# Reading a nanobody interface, one substitution at a time

The target is a YdcH family protein from Nitrospirota, possibly a single domain of it: MEREDRVIEMLRQKNWQFRHLEKLHGQLDQSLQEMTRRRVLTPQEEIQKKEFQKKKLAAKDEMTTMIRHFQMGEGADLKSARSNPPLSARGH

The starting binder is a nanobody of 114 residues: QVQLVETGGGLVQPGGSLRLSCTASGFTLSDYLVTWYRQAPGKQRELVAVIFKNPSLTNYTDSVRGRFTISRDNTKNMVYLQMNSLKPEDTAVYYCNVPSPDSWGQGTQVTVSS

Computed backbone of the complex, before any changes:
Amino acid sequence: MEREDRVIEMLRQKNWQFRHLEKLHGQLDQSLQEMTRRRVLTPQEEIQKKEFQKKKLAAKDEMTTMIRHFQMGEGADLKSARSNPPLSARGH
Amino acid sequence: QVQLVETGGGLVQPGGSLRLSCTASGFTLSDYLVTWYRQAPGKQRELVAVIFKNPSLTNYTDSVRGRFTISRDNTKNMVYLQMNSLKPEDTAVYYCNVPSPDSWGQGTQVTVSS
């Protein structure tokens, strides 16, 4: 968690694409929250909601890929050999 | 080695259309998110459009929404930006980009002027 948070902050500062994806994800999340607060949506609004959900997930997936790629470039394990790579993210 | 090349820029009158192309060598674009950016003189580079690995998922900056369409043809390893209803404010150098490994082309000039 702390290591991943540091990676995220470094990507925010150094990578324009990451900042854009994070902004997009936040904008879509806000729009979806507003739609959830409404009790009834038109058919067109339901289609838009599904598209926003798909875009939000795609943005999240790409950001996750960028974080993992960055972590692999930083990954050093005290006992690591090539056949024993560092673990997945320690988000706890 | 990854190389991106933008083509299709030019001089066009307001209201006109252009289609930009982004090609890649040494690289399969279908595995990546692809972005078009632009940079006008004296301004910072700004995002124009994004196409995700799923080509039905796209996003645009507000100033071009409804006028520009990003698309891809994975059989040709190409990404396109169709620009309609062009305005003088769209004048810029346009770049395509793949965020990982953060590859950029040299850009293609678009000039909208009467």

Numbering runs sequentially along each chain, without an antibody scheme. The site is mainly helical: target W16, Q17, H20, L21 and L24 form one stretch, and K54, K55, A58, A59, E62 and M66 another. The nanobody meets them with its three CDR loops and framework residues Y37, R45 and L47.

Every structure and binding effect here is a model's estimate, with nothing measured. Each mutant is compared with the baseline, the best design up to that point.

## 1. L57Q

Q: Binder L57, in CDR2, rests against target K54. What happens with glutamine there?

A: The mutant is predicted to bind far worse, and the model cannot place it reliably. Leucine probably covers the hydrocarbon stem of the lysine, a job that suits a polar amide poorly.

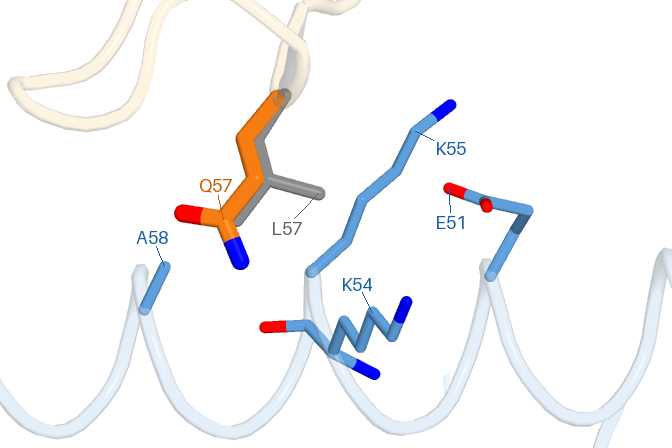
L57Q laid onto the earlier pose near target E51, K54, K55 and A58, with the old side chain gray, the new one orange and target residues blue. Each close-up shows one of several predicted models, with close polar atoms joined by dashes; a bond that most other predictions lack is treated as absent in the text.

## 2. N97I

Q: Binder N97, in CDR3, only grazes target Q17. How does isoleucine compare?

A: It is predicted to bind better, and N97I joins the baseline. The binder settles differently, with I97 against Q17 and binder L47 now reaching target W16. A nonpolar side chain likely fills this space more snugly.

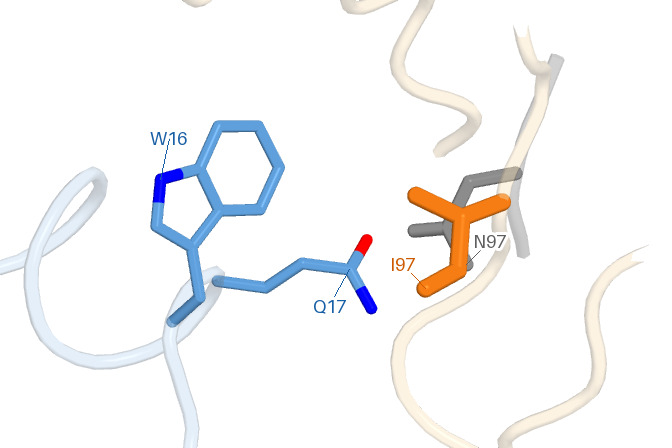
N97I with target W16 and Q17.

## 3. F52Y

Q: Binder F52, in CDR2, lies among target L21, L24, K55, A58 and A59. What does tyrosine's added hydroxyl do?

A: Predicted binding is far worse, with no dependable docking. The surroundings are largely nonpolar, so the hydroxyl may lack both room and a hydrogen-bond partner.

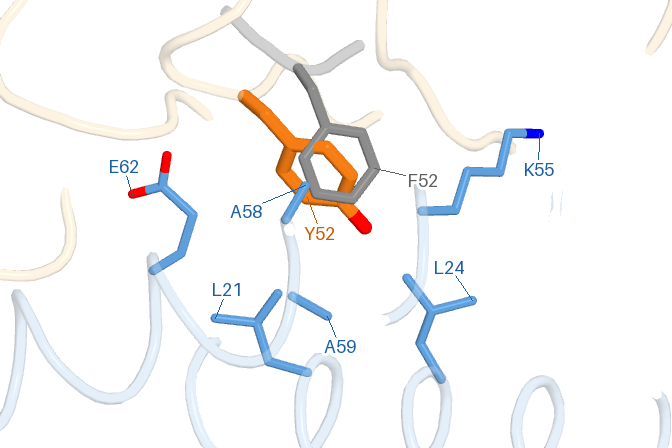
F52Y with target L21, L24, K55, A58, A59 and E62.

## 4. S100G

Q: Binder S100, in CDR3, brushes target H69. What if glycine removes its side chain?

A: The mutant is predicted to bind about as well, so the baseline stands. G100 makes no consistent target contact, suggesting that the serine contributes little.

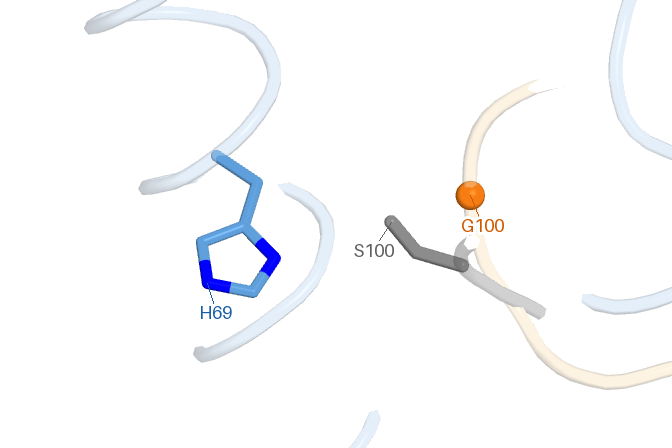
S100G with target H69.

## 5. L33N

Q: Binder L33, in CDR1, leans on target E62. How does the similarly sized asparagine fare?

A: It is predicted to bind far worse, and no trustworthy complex emerges. Although glutamate is charged, its stem is nonpolar, and leucine probably supplies packing that asparagine cannot.

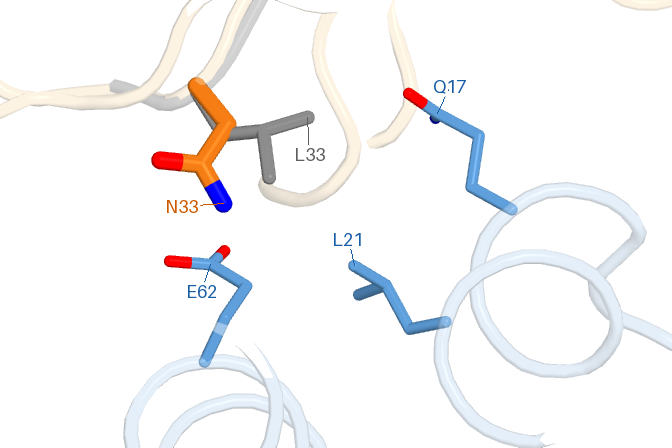
L33N laid onto the earlier pose near target Q17, L21 and E62.

## 6. S100I

Q: Binder S100 sits just within reach of target H69. What comes of a larger, branched isoleucine?

A: Predicted binding is essentially unchanged, and serine stays. The binder moves, yet I100 still only skims H69, so the extra bulk apparently finds nothing to fill.

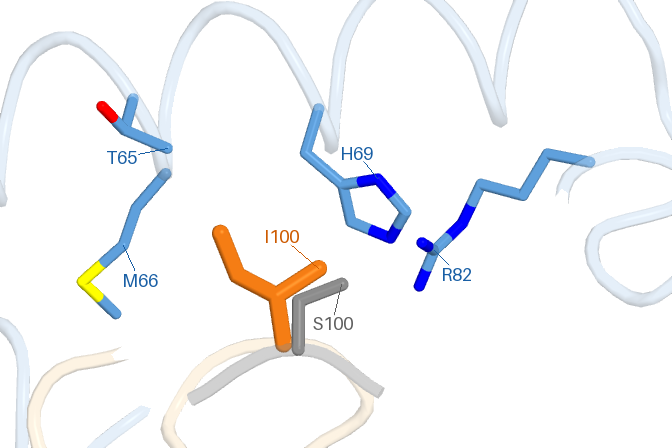
S100I, with the old binder laid onto the new pose, near target T65, M66, H69 and R82.

## 7. T58Y

Q: Binder T58, in CDR2, hydrogen-bonds through its backbone to target K55. What happens with tyrosine?

A: This mutant is predicted to bind worse. The backbone bond survives, so the contacts do not explain the loss. One possibility is that branched threonine better supports the local backbone shape.

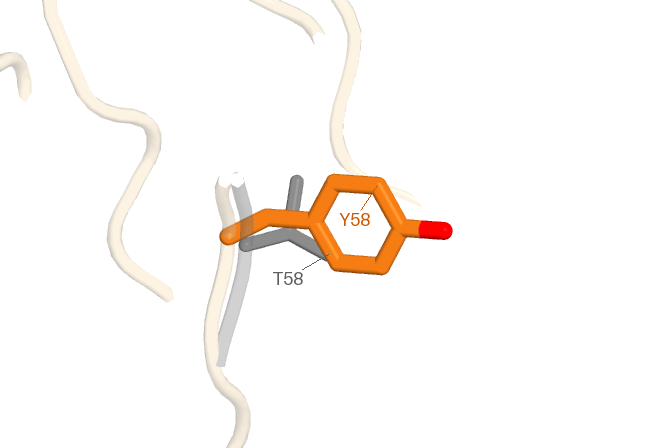
T58Y, with no target residue close enough to be drawn.

## 8. N59L

Q: Binder N59, in CDR2, touches target L24. How does leucine do beside that leucine?

A: It is predicted to bind far worse, leaving the model unsure where the binder sits. The contact with L24 offers no clear reason. Asparagine's shape or polarity may help organize CDR2.

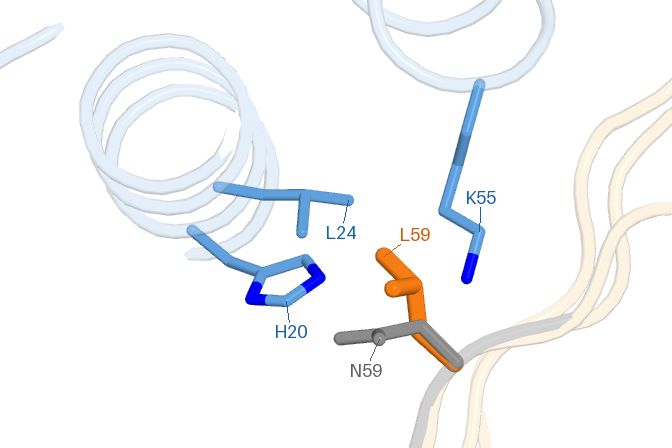
N59L laid onto the earlier pose near target H20, L24 and K55.

## 9. L33M

Q: Binder L33 lies against target E62. What about the longer, unbranched methionine?

A: The mutant is predicted to bind better, and L33M is carried forward with N97I. In an adjusted pose, M33 keeps E62 and also reaches target L21. Together with the asparagine result, this suggests that the position favors a nonpolar chain with some reach.

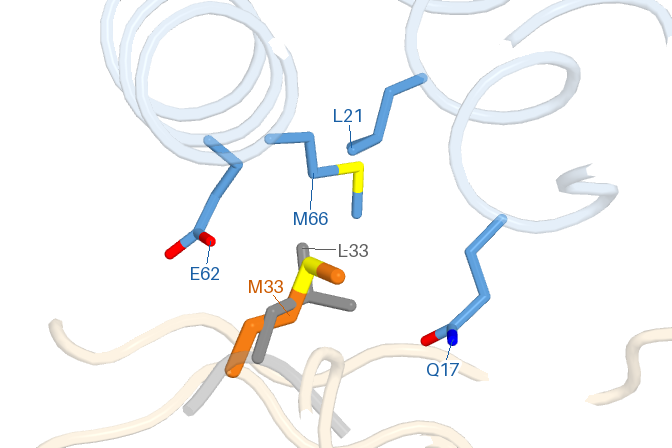
L33M with target Q17, L21, E62 and M66.

## 10. V50D

Q: Binder V50, in CDR2, has only glancing contact with target H20. What does a charged aspartate do here?

A: It is predicted to bind far better, and V50D enters the baseline. D50 presses against H20 and hydrogen-bonds to it, while the binder repositions and its F52 loses target L21. A carboxylate is a good acceptor for a histidine NH, which plausibly repays the cost of bringing a charge into the interface.

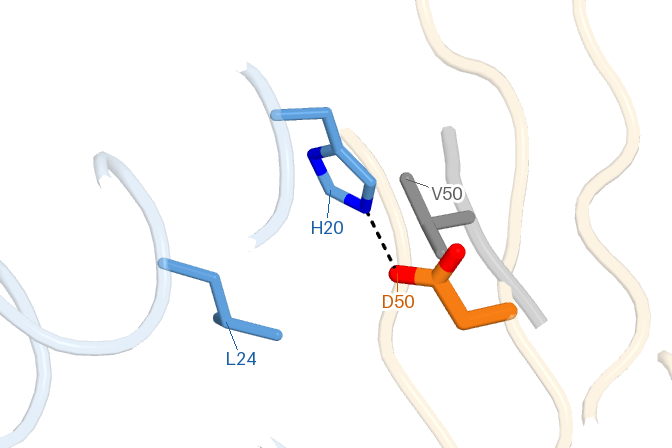
V50D with target H20 and L24.

## 11. I97H

Q: Binder I97 now contacts both target W16 and Q17. How does histidine compare?

A: Predicted binding is far worse. The binder shifts and H97 keeps only Q17, while binder T35 and L47 also lose W16. Binder Y37 gains a hydrogen bond to Q17, but that seems poor compensation for the lost packing around the tryptophan.

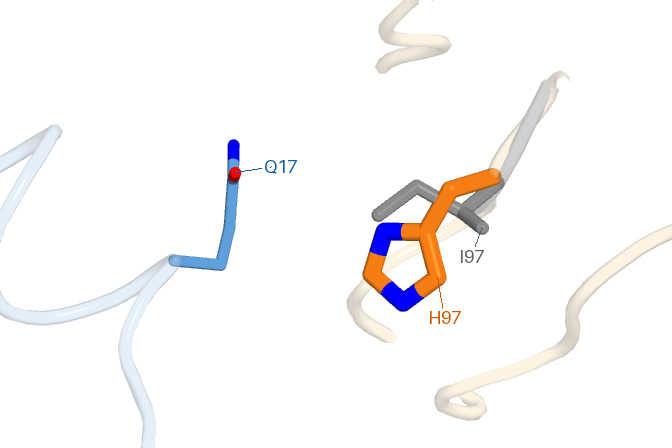
I97H, with the old binder laid onto the new pose, near target Q17.

## 12. F52M

Q: In this baseline, binder F52 touches target L24, K55, A58, A59 and E62. What happens with methionine?

A: The mutant is predicted to bind worse. M52 retains only A58 as the pose changes. Binder L57 picks up target K55, but binder K53 loses its salt bridge to E62. A flexible chain probably cannot cover the surface that a broad, flat ring does.

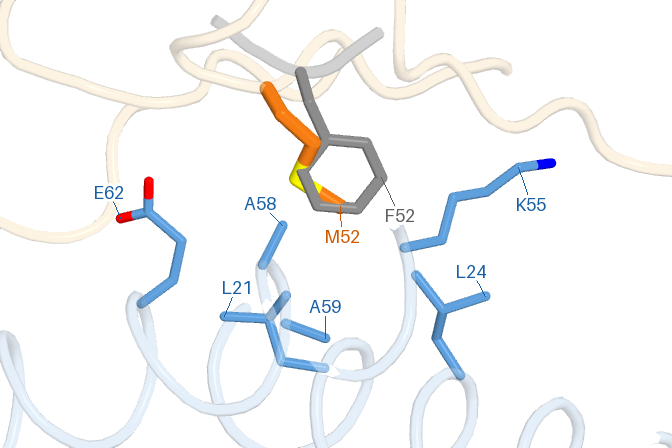
F52M with target L21, L24, K55, A58, A59 and E62.

## 13. I97N

Q: Binder I97 sits against target W16 and Q17. With M33 and D50 in place, how does the original asparagine fare?

A: It is predicted to bind far worse. N97 hydrogen-bonds to Q17 in an altered pose, but neither it nor binder T35 holds W16. As with histidine, a new polar bond appears to be worth less than nonpolar contact with the tryptophan.

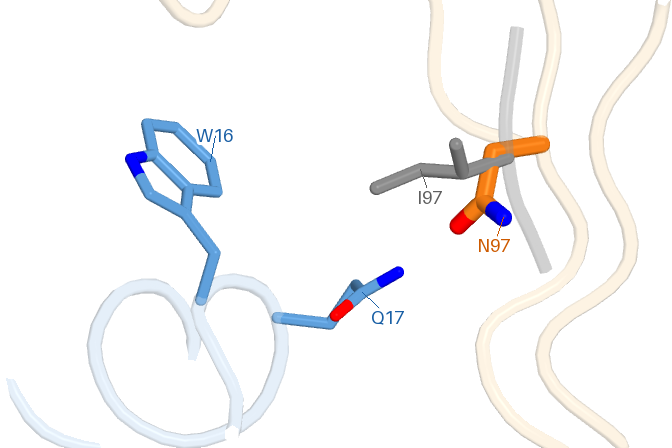
I97N with target W16 and Q17.

## 14. T35H

Q: Binder T35, in CDR1, touches target W16 and hydrogen-bonds to Q17. What does histidine bring?

A: Far worse binding is predicted. H35 loses both interactions and merely brushes target H20, and the displaced binder loses the contact between its P99 and target M66. The ring is probably too large for threonine's space.

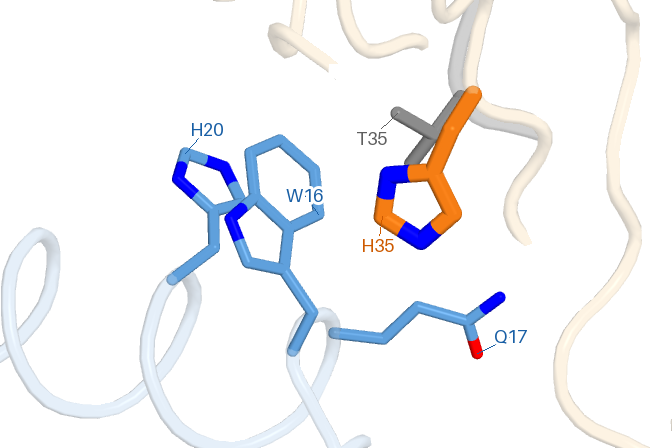
T35H with target W16, Q17 and H20.

## 15. F52H

Q: Binder F52 spans target L24, K55, A58, A59 and E62. How does histidine's ring serve?

A: The mutant is predicted to bind far worse, with no convincing placement. Histidine is smaller and more polar. Taken with tyrosine and methionine, it suggests that this spot needs a ring that is both broad and nonpolar.

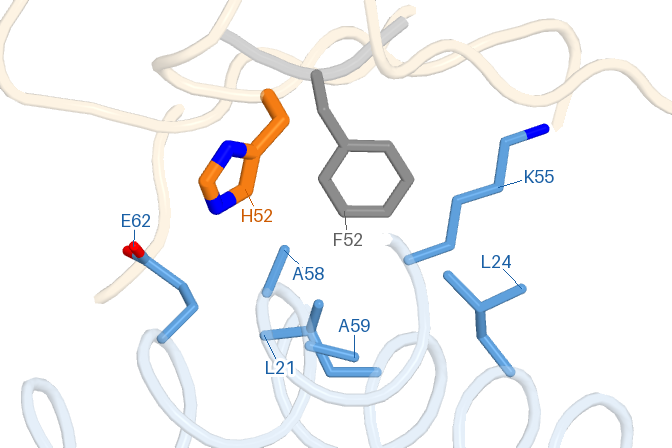
F52H with target L21, L24, K55, A58, A59 and E62.

## 16. K53R

Q: Binder K53, in CDR2, forms a salt bridge with target E62. What changes with arginine?

A: Predicted binding stays about level, and lysine is retained. R53 preserves the bridge despite some movement of the binder, so either positive group seems to serve.

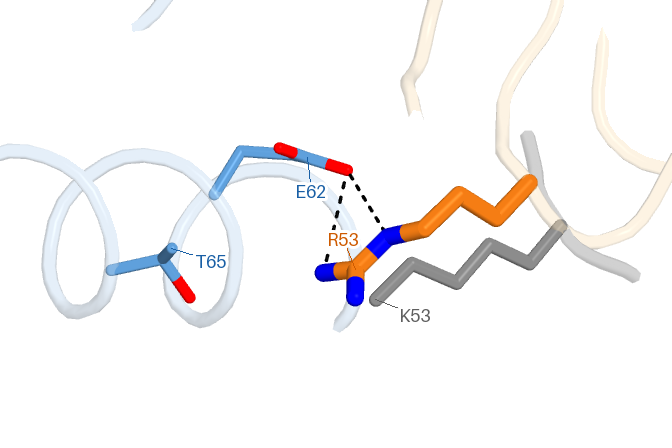
K53R with target E62 and T65.

## 17. D102Y

Q: Binder D102, in CDR3, lightly touches target R82. What is the effect of tyrosine?

A: It is predicted to bind much the same, so the baseline is unchanged. The pose adjusts and Y102 lies against R82. That arginine is in a loop, where mobility may limit the value of added contact.

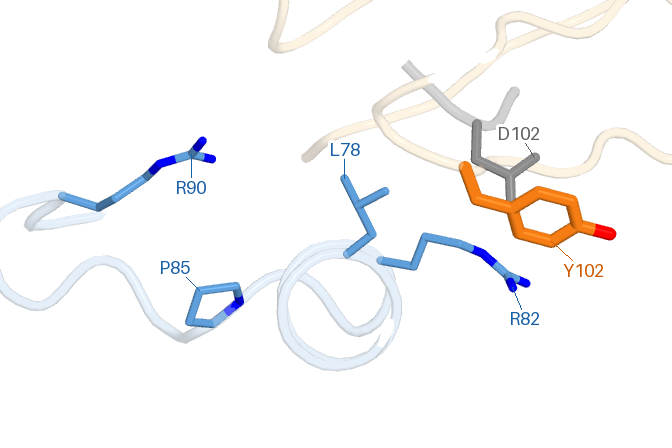
D102Y with target L78, R82, P85 and R90.

## 18. S100L

Q: Binder S100 still grazes target H69. What does leucine make of the position?

A: There is no appreciable change in predicted binding, and serine remains. The binder shifts, but L100 hardly meets H69. Like glycine and isoleucine, it points to a tolerant position at the rim.

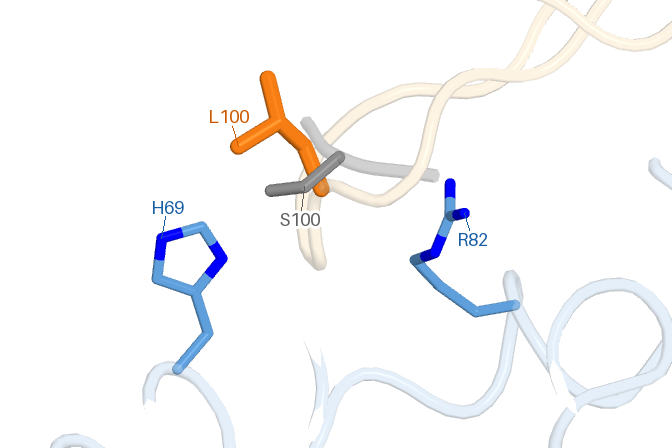
S100L with target H69 and R82.

## 19. S56T

Q: Binder S56, in CDR2, has no lasting contact with the target. What follows from threonine?

A: The mutant is predicted to bind about equally, and it is not adopted. The pose moves, but T56 also stays clear of the target, presumably leaving its extra methyl group little to do.

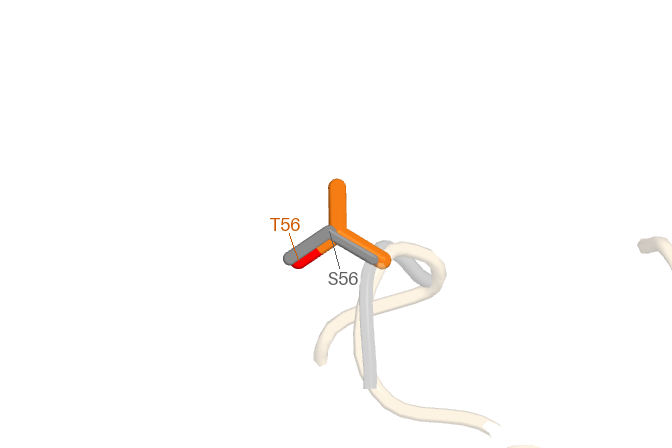
S56T, with no target residue close enough to be drawn.

## The resulting design

The best design overall carries L33M, V50D and N97I: QVQLVETGGGLVQPGGSLRLSCTASGFTLSDYMVTWYRQAPGKQRELVADIFKNPSLTNYTDSVRGRFTISRDNTKNMVYLQMNSLKPEDTAVYYCIVPSPDSWGQGTQVTVSS

It is predicted to bind far better than the starting nanobody, and its interface is modelled with confidence.

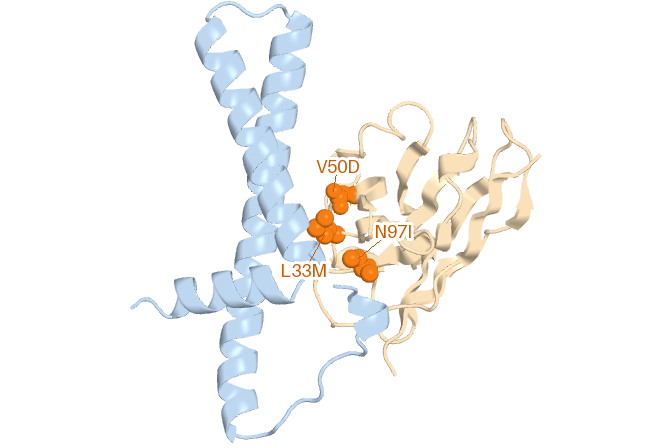
The whole final complex, with the target pale blue, the binder pale orange and side chains that differ from the start as orange spheres.

## What this target wants

The predictions favor close packing around target W16, supplied by binder T35, Y37, R45, L47 and I97. Position 97 does best with nonpolar isoleucine, and position 35 with compact threonine, which also hydrogen-bonds to target Q17. Binder P99 adds contact with target Q17 and M66.

They also favor phenylalanine at binder 52, across target L24, K55, A58, A59 and E62, and methionine at binder 33, reaching target L21 and E62. Polar groups suit specific partners: aspartate at binder 50 for target H20, and lysine or arginine at binder 53 for target E62. Binder L57, T58 and N59 are best kept, though each faces only one alternative here.

The changes to avoid, by these predictions, are polar replacements at binder 33, 52, 57 and 97, loss of the ring at 52, added bulk at 35 or 58, and hydrogen bonds gained at the expense of contact with target W16. The substitutions tried at binder 56, 100 and 102 make little predicted difference.